How does an antibody hold on to a small, strongly acidic helical protein? The target is the phage tail tube assembly chaperone from *Pediococcus pentosaceus*, possibly only one domain of it. The binder is an antibody Fv with a heavy chain (HC) and a light chain (LC), each numbered sequentially from its first residue. The structures and binding outcomes described here are all computed, and none is an experimental result.

The target sequence: MAVKINAKILGINKPIEVKESNRNLKLAMKLQIKFAENSEIDSDDAMESITGLLEIEEATTEFISTVLRLNEKQQEELEDLDQEETGDLLQEVLSKLLHLDEAEDEDNGEPVKK

The starting design, heavy chain then light chain: VH: QVQLQHSGGGLEQPGGSLRISCAASGFFGMVRGISWVRQAPGKGLQWVSTIDTNSGDMHYADSVRGRFTVSRDTSKNMVYLQMNSLRVEDTALYYCVKQFVINLFWGQGTLVTVSS VL: DIQMTQSPATLSVSPGETVTLSCRASQSKIGFGAWYRHKAGQAPMILVSGQGPQFSGAPARFSGSGYGTEFTLTITSLQSEDFAVYYCLQPSPWRTTFGQGTKVEVK

The two are predicted to dock like this:
Amino acid sequence: MAVKINAKILGINKPIEVKESNRNLKLAMKLQIKFAENSEIDSDDAMESITGLLEIEEATTEFISTVLRLNEKQQEELEDLDQEETGDLLQEVLSKLLHLDEAEDEDNGEPVKK
Amino acid sequence: QVQLQHSGGGLEQPGGSLRISCAASGFFGMVRGISWVRQAPGKGLQWVSTIDTNSGDMHYADSVRGRFTVSRDTSKNMVYLQMNSLRVEDTALYYCVKQFVINLFWGQGTLVTVSS
Amino acid sequence: DIQMTQSPATLSVSPGETVTLSCRASQSKIGFGAWYRHKAGQAPMILVSGQGPQFSGAPARFSGSGYGTEFTLTITSLQSEDFAVYYCLQPSPWRTTFGQGTKVEVK
């Protein structure tokens, strides 16, 4: 099964087709584990906080690059994103790959238009 | 460490109002969701509401829709839950939770008691 | 809505036993979940994913498995701190769906 992922923020106008492979699902899980392991980013120890932030950013960009099969130019575009932009792309990749949006459309909250 | 500091809470009468809040500090800019999850005495964990701290999109459980309002102050990294028209069944320990897929980072919780 | 149904509701066991907890999701399109242990007075702790990978802070005696709508948590050699309530959950970008919980108590 494949999903289509919006990566226009990287200059990719057509949605990227990504296979729902065991490999890609394991990559998504490993990223989740990395986030849990680096909860110490909030610690009072400044060096631990910096180390944890770098590990999360490196794991995130590696995850996105691998799943979307980005070339070197596209990886440079990814590295140039700010944290909010990276978070938007990460959310798009995870939501599509894990089918999060399909299960949850019944809430009556008001989404803010993008 | 993710730190989620609660404030507010306390005792209120049915039909009353109460606001609880959560200060989220030291968090990744990439992780966006803040949820309220509650546990009534003798009951399990129940999701209440979520706000996307970047977009401001809001979501509510059916049991609180129309009575509770989640909101944020991005300049202070604060999230609020305004609880109106309180009922006895809203009595619970309310957790502020930073949400990232299956990873939940929990605050210590604040107690809300609704009784006559 | 996605509903998570856990079984059993309560399990009475002795330390050192091996136990298996079950969780069923109402929809098959969600094949990704997690197990949490909730001890009184503490925040819930993530243990394992429903598809197997163990979180590094979780003791090795916890293992998860699951596909489709069925997820299990196995606890080998149950320890005193394992007498607690266990929740399965389904991920969502904007809500968290918990099972009703399984209480593991000392026999």
């Amino acid at each position: 099964m494949a999903v289509k992922i919006n990566a226009k923020i990287l200059g990719i106008n057509k949605p990227i087709e990504v296979k729902e492979s065991n490999r890609n699902l394991k990559l998504a899980m490993k990223l989740q584990i990395k986030f849990a392991e680096n909860s110490e980013i909030d610690s009072d120890d400044a060096m631990e906080s910096i180390t944890g932030l770098l590990e999360i950013e490196e794991a995130t960009t590696e995850f996105i690059s691998t799943v979307l099969r980005l070339n070197e130019k596209q990886q440079e575009e990814l590295e140039d994103l700010d944290q909010e932009e990276t978070g938007d792309l990460l959310q798009e990749v995870l939501s599509k790959l894990l089918h999060l949006d399909e299960a949850e459309d019944e809430d009556n909250g008001e989404p803010v238009k993008k | 460490q993710v730190q989620l500091q609660h404030s507010g809470g306390g005792l209120e009468q049915p039909g009353g109002s109460l606001r609880i809040s959560c200060a989220a500090s030291g968090f990744f800019g990439m992780v966006r969701g803040i949820s309220w999850v509650r546990q009534a005495p003798g009951k399990g964990l129940q999701w209440v509401s979520t706000i996307d701290t970047n977009s401001g999109d809001m979501h509510y459980a059916d049991s609180v829709r129309g009575r509770f309002t989640v909101s944020r102050d991005t300049s202070k990294n604060m999230v609020y839950l305004q609880m109106n028209s309180l009922r006895v069944e809203d009595t619970a320990l309310y957790y502020c939770v930073k949400q990232f897929v299956i990873n939940l980072f929990w605050g210590q919780g604040t107690l809300v008691t609704v009784s006559s | 809505d996605i509903q998570m149904t856990q079984s059993p509701a309560t399990l009475s066991v002795s330390p050192g036993e091996t136990v298996t907890l079950s969780c069923r999701a109402s929809q098959s399109k969600i094949g990704f979940g997690a197990w949490y242990r909730h001890k009184a007075g503490q925040a819930p702790m993530i243990l394992v994913s429903g598809q197997g990978p163990q979180f590094s802070g979780a003791p090795a005696r916890f293992s998860g498995s699951g596909y489709g709508t069925e997820f299990t948590l196995t606890i080998t050699s149950l320890q005193s701190e394992d007498f607690a309530v266990y929740y399965c959950l389904q991920p969502s970008p904007w809500r968290t769906t918990f099972g009703q919980g399984t209480k593991v108590e000392v026999k």

How does this design sit? In the model, HC Phe100, in CDR-H3, rests among target Gln32, Phe35, Leu90 and Leu94, a largely greasy patch between helices. Beside it, HC Asn103 hydrogen-bonds to target Gln32. CDR-H1 lies along the helices, where HC Arg32 forms a salt bridge with target Asp88. The light chain covers target Met29 and Ile33 with LC Phe32 and Phe55, while its CDR-L3 reaches the acidic loop around target Glu104 and Asp107. This is the current lead against which the first candidate is compared.

## LC Pro93→Ser

What happens when a rigid, nonpolar proline in CDR-L3 becomes a small, polar serine? Predicted affinity increases, and this candidate becomes the current lead. Pro93 only makes contact with target Leu100, whereas Ser93 hydrogen-bonds to target Gln91 and Asp101. LC Arg95 gives up its salt bridge with target Glu104. The new polar side chain probably suits this mixed surface better, outweighing that loss.

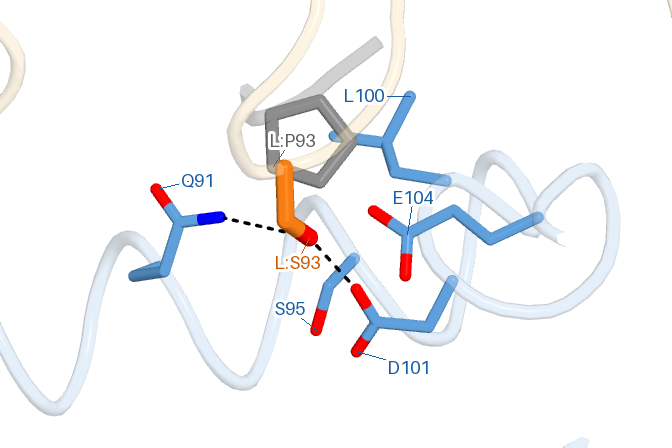
LC Pro93→Ser, with the old side chain in gray, the new one in orange and target residues including Gln91, Leu100 and Asp101 in blue. Here and below, any dashes link polar atoms that lie close in one sampled model; the text follows the consensus of the predictions, so the two can differ.

## HC Gly29→Arg

Does a long, positively charged side chain help in CDR-H1, close to target Glu84? Predicted affinity is essentially unchanged, so the replacement is not kept. Gly29 offers a backbone hydrogen bond to target Gln83; Arg29 loses it and touches that residue only lightly. No salt bridge to Glu84 appears, which may be why the added charge brings no gain.

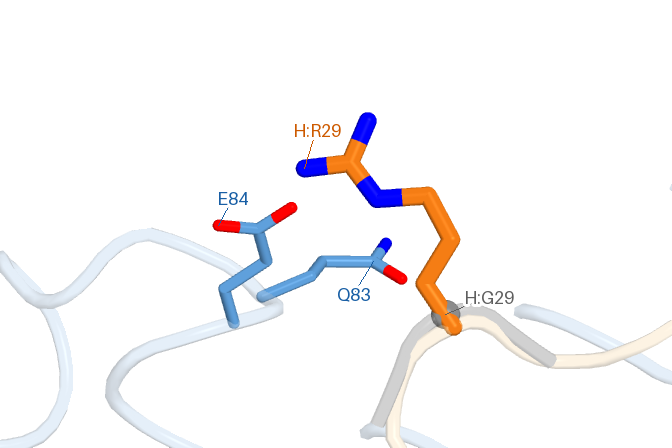
HC Gly29→Arg beside target Gln83 and Glu84.

## HC Phe100→Met

Can a flexible methionine stand in for the phenylalanine at the heart of CDR-H3? Predicted affinity falls, and the current lead stays in place. Phe100 touches target Leu31, Gln32, Phe35, Leu90 and Leu94; Met100 keeps only Phe35 and Leu90. The HC Asn103 backbone hydrogen bond to target Gln32 also disappears. The likely reason is that methionine, though greasy, lacks the broad aromatic ring that fills this patch.

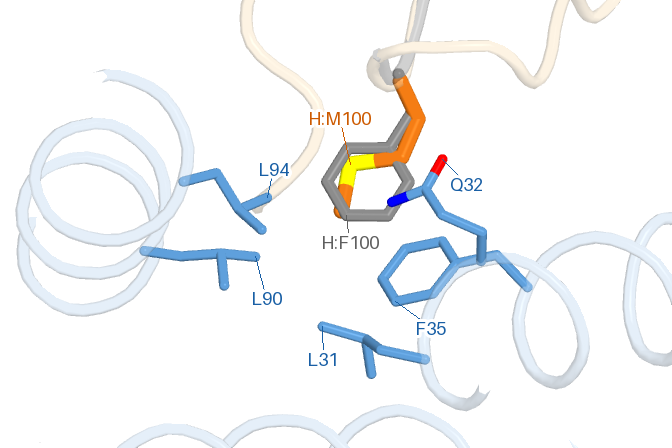
HC Phe100→Met among target Leu31, Gln32, Phe35, Leu90 and Leu94.

## HC Phe100→Ile with LC Phe32→Val

What if two aromatic residues, one in CDR-H3 and one in CDR-L1, both become smaller aliphatic ones? Predicted affinity is lower for this candidate, which is set aside. Ile100 retains only target Phe35. On the light chain, Phe32 spans target Ala28, Met29, Gln32 and Leu98, but Val32 reaches only Leu98. Lost hydrophobic coverage is a reasonable explanation, although the pair cannot show how much each replacement costs.

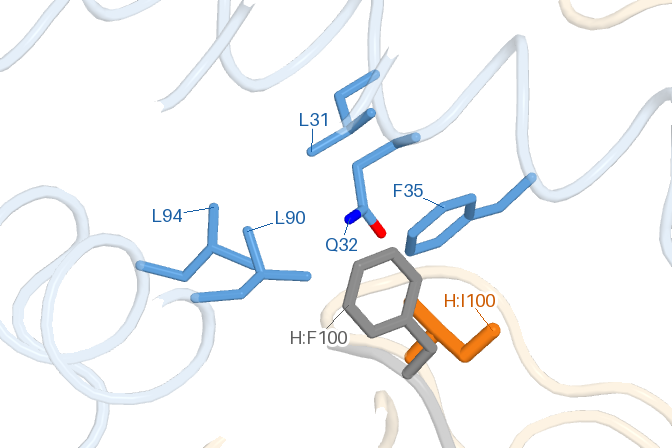
HC Phe100→Ile among target Leu31, Gln32, Phe35, Leu90 and Leu94.

## LC Phe32→Tyr with LC Ser92→Trp

Is there room for a hydroxyl on the CDR-L1 aromatic, together with a large tryptophan in CDR-L3? Predicted affinity holds level, and neither replacement is carried forward. Tyr32 still covers target Met29 and Leu98 and adds Leu25, but leaves Ala28 and Gln32. Trp92 gains contact with target Leu100 and Glu102, where Ser92 makes little contact. Keeping an aromatic ring at position 32 may help preserve binding, while the new contacts are offset by losses such as the HC Asn103 backbone hydrogen bond.

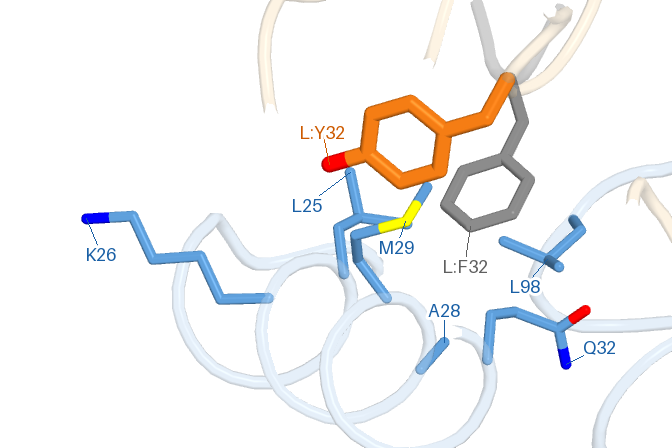
LC Phe32→Tyr near target Leu25, Met29, Gln32 and Leu98.

## LC Gln27→Ser with LC Ser56→Thr

Do two modest polar replacements, in CDR-L1 and CDR-L2, alter binding? There is no clear change in predicted affinity, and the current lead remains. Gln27 lies loosely near target Glu102, Glu104 and Asp105; Ser27 has no lasting contact. Thr56 keeps Ser56's contact with target Glu37 and adds a hydrogen bond to it. Both changes are small in size and polarity, which fits the flat result.

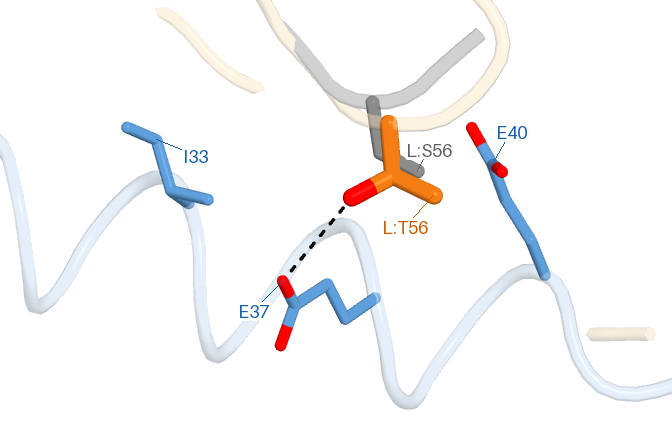
LC Ser56→Thr near target Ile33, Glu37 and Glu40.

## HC Gly29→Asp with HC Arg32→Leu

What if CDR-H1 gains a negative charge and loses a positive one? Predicted affinity decreases, so both replacements are dropped. Arg32 has a salt bridge with target Asp88; Leu32 instead touches target Gln91. Asp29 makes no lasting contact and loses Gly29's backbone hydrogen bond to target Gln83. The charge shift is probably unfavorable beside an acidic helix, but the two replacements are not separated.

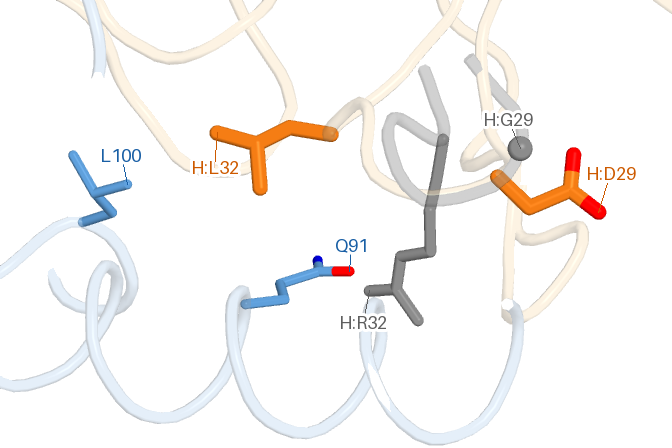
HC Gly29→Asp and Arg32→Leu near target Gln91 and Leu100, with the old binder laid onto the new pose.

## LC Trp94→Leu with LC Arg95→Pro

How does CDR-L3 fare without both its tryptophan and its neighboring arginine? Predicted affinity drops sharply, and the current lead is retained. Before the change, Trp94 hydrogen-bonds to target Glu104 and also touches Gly109, while Arg95 forms a salt bridge with target Asp107. The model gives no reliable placement for the altered binder, so its new contacts cannot be read. Losing a positive charge opposite acidic residues may contribute, but the pair leaves the cause open.

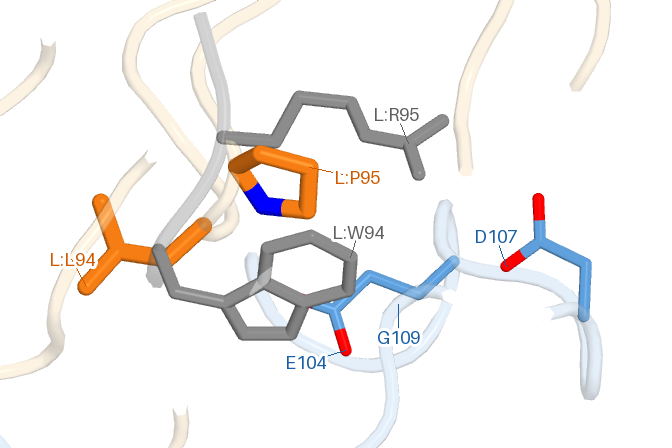
LC Trp94→Leu and Arg95→Pro near target Glu104, Asp107 and Gly109, with the variant laid onto the earlier design's pose.

## LC Trp94→Lys

And if only the tryptophan changes, to a positively charged lysine? Predicted affinity stays about where it was, and the replacement is not adopted. Trp94's contacts with target Glu104 and Gly109 vanish, leaving Lys94 lightly touching Asp101. Lysine's charge may compensate in this acidic neighborhood. The result shows that tryptophan itself is not essential here, though it does not prove that leucine would be equally harmless.

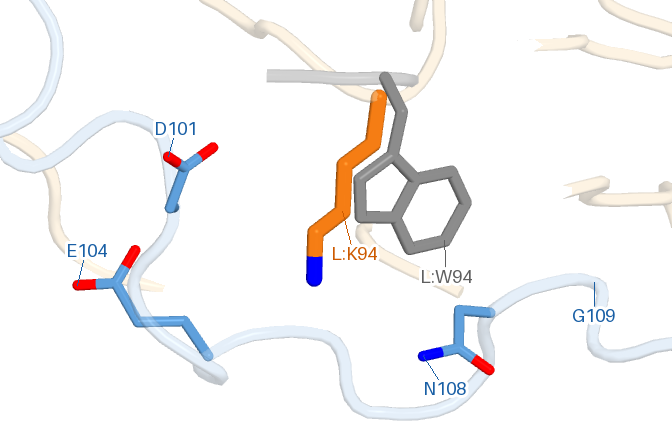
LC Trp94→Lys near target Asp101, Glu104, Asn108 and Gly109.

## HC Val101→Ile with LC Arg95→Leu

Can CDR-H3 take a slightly larger aliphatic residue while CDR-L3 exchanges its arginine for leucine? Predicted affinity is far lower, and neither replacement is kept. In the current lead, Val101 touches target Gln32 and Leu100, and Arg95 bridges to target Asp107. Again the altered binder has no dependable modelled placement. Removing Arg95's charge is a plausible contributor, but the effect of Ile101 cannot be separated from it.

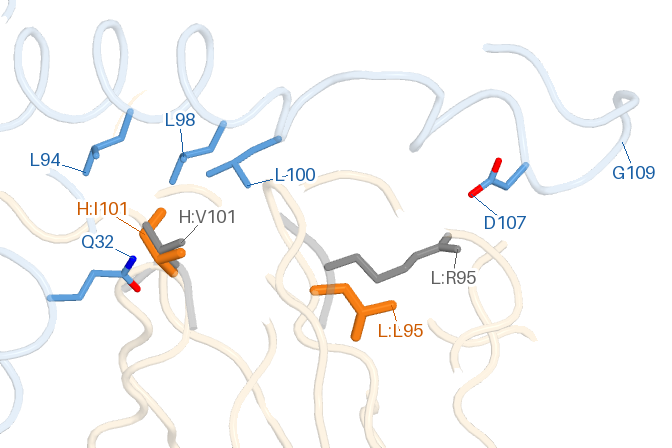
HC Val101→Ile and LC Arg95→Leu near target Gln32, Leu94, Leu100 and Asp107.

## HC Met30→Leu with LC Ile30→Arg

What follows when CDR-H1 exchanges one greasy side chain for another and CDR-L1 exchanges a greasy one for a charged one? Predicted affinity rises, and both replacements enter the current lead. Leu30 keeps target Thr60 and touches Gln83 and Thr86, while contact with Gly87 is lost. Ile30 has no lasting contact, but Arg30 forms a salt bridge with target Glu20 and rests against His99. That opposite-charge pairing is a likely benefit, though the gain belongs to the pair.

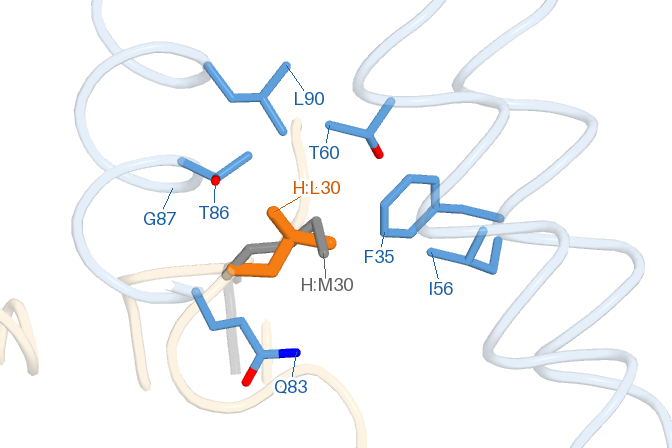
HC Met30→Leu near target Thr60, Gln83, Thr86 and Gly87.

## HC Gly33→Tyr with HC Asp52→Tyr

Could two tyrosines, one in CDR-H1 and one in CDR-H2, make use of positions that have no lasting target contact? Predicted affinity improves, and both become part of the current lead. Tyr33 now touches target Gln91, and Tyr52 contacts and hydrogen-bonds to target Asp88. HC Arg32 shifts its salt bridge from Asp88 to target Glu84. Tyrosine's size and polar hydroxyl plausibly suit this surface, but the contribution of each replacement is unresolved.

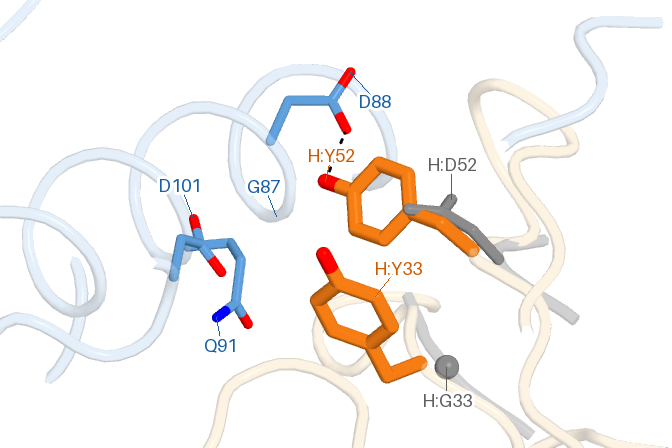
HC Gly33→Tyr and Asp52→Tyr near target Gly87, Asp88 and Gln91.

## LC Pro91→Trp with LC Arg95→Asn

Does a bulky aromatic help in CDR-L3 when the nearby arginine becomes a neutral asparagine? Predicted affinity goes down, and the current lead is unchanged. Trp91 touches target Leu100, just as Pro91 does. Arg95 has only light contact with target Glu104 and Asp107 at this stage, and Asn95 has none that lasts. The binder also shifts, and HC Tyr52 loses its close contact with target Asp88. Trp91's bulk may disturb the fit, but lost charge at position 95 is an equally open explanation.

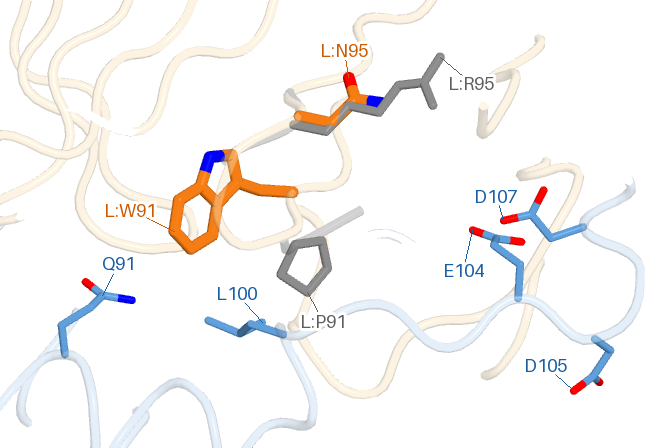
LC Pro91→Trp and Arg95→Asn near target Leu100, Glu104 and Asp107.

## HC Asn54→Ser

What does a shorter polar side chain do in CDR-H2? Predicted affinity is higher, so Ser54 joins the current lead. Asn54 hydrogen-bonds to target Asp88 and to the backbone of Glu84; Ser54 keeps only the bond to Asp88. Meanwhile, HC Arg32 regains its salt bridge with Asp88 and touches Glu84. The smaller serine may leave more room for that arginine, though the contacts alone do not settle why the result improves.

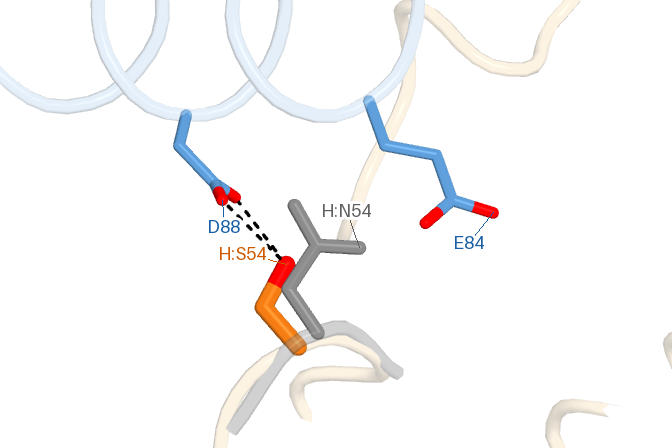
HC Asn54→Ser beside target Glu84 and Asp88.

## LC Phe55→His

Will a smaller, more polar ring do the work of phenylalanine in CDR-L2? Predicted affinity barely moves, and the replacement is left out. Phe55 sits firmly against target Ile33 and Ala36, while His55 touches them only lightly. LC Ser49 also leaves target Met29. HC Asn103, however, gains contact with target Phe35 and a hydrogen bond to the backbone of Ala36, which may balance the weaker hydrophobic contact.

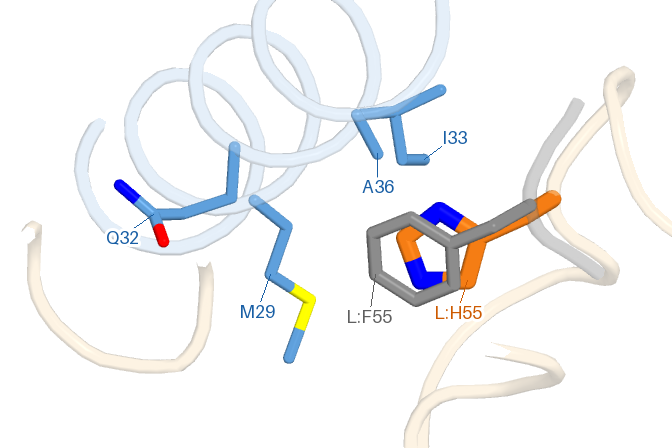
LC Phe55→His near target Met29, Gln32, Ile33 and Ala36.

## HC Gly29→Asn with LC Ser92→Asp

Can CDR-H1 take a neutral polar side chain while CDR-L3 takes an acidic one? Predicted affinity remains much the same, and neither replacement is retained. Asn29, like Gly29, makes only light contact with target Gln83 and Glu84. Ser92 hydrogen-bonds to target Glu104, but Asp92 loses that bond, plausibly because like charges repel. The contacts do not show why this loss has so little effect overall.

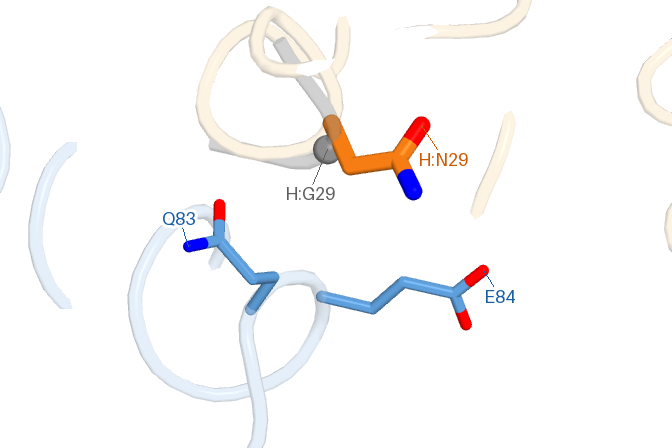
HC Gly29→Asn beside target Gln83 and Glu84.

## Where does the design end up?

The best design is the lead established with HC Asn54→Ser. It also carries HC Met30→Leu, Gly33→Tyr and Asp52→Tyr, plus LC Ile30→Arg and Pro93→Ser. Its predicted affinity is far higher than that of the starting design.

The final design, heavy chain then light chain: VH: QVQLQHSGGGLEQPGGSLRISCAASGFFGLVRYISWVRQAPGKGLQWVSTIYTSSGDMHYADSVRGRFTVSRDTSKNMVYLQMNSLRVEDTALYYCVKQFVINLFWGQGTLVTVSS VL: DIQMTQSPATLSVSPGETVTLSCRASQSKRGFGAWYRHKAGQAPMILVSGQGPQFSGAPARFSGSGYGTEFTLTITSLQSEDFAVYYCLQPSSWRTTFGQGTKVEVK

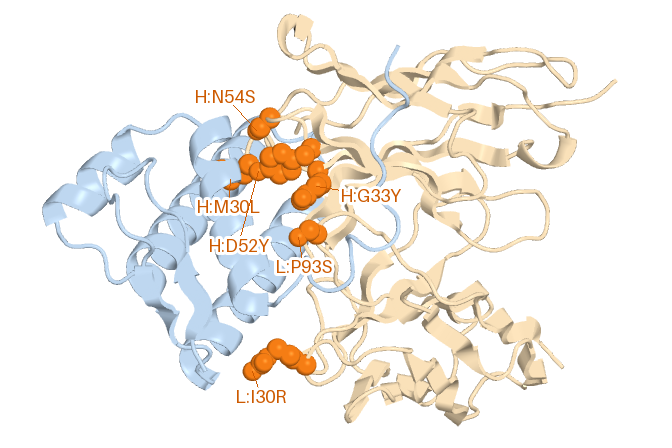
The whole final complex, with the target in pale blue, the binder in pale orange and the side chains that differ from the start as orange spheres.

## What does this target want from a binder?

The predictions favor a broad aromatic anchor at HC Phe100, set among target Gln32, Phe35, Leu90 and Leu94. Methionine there is predicted to weaken binding, and isoleucine does so alongside a second change. LC Phe32 supports the neighboring greasy surface; tyrosine appears tolerable in a paired test.

Around target Glu84 and Asp88, the predictions favor HC Arg32 with polar partners: Tyr52 and a compact Ser54. HC Tyr33 adds contact at target Gln91. On the light chain, Arg30 suits target Glu20, and small, polar Ser93 suits the surface near target Asp101.

What is best avoided? Removing positive charge at HC Arg32 or LC Arg95 accompanies every predicted loss tested there, but always with another replacement, so caution is wiser than certainty. HC Gly29, LC Trp94 and LC Phe55 look more forgiving, and extra contacts at such positions do not by themselves promise stronger predicted binding.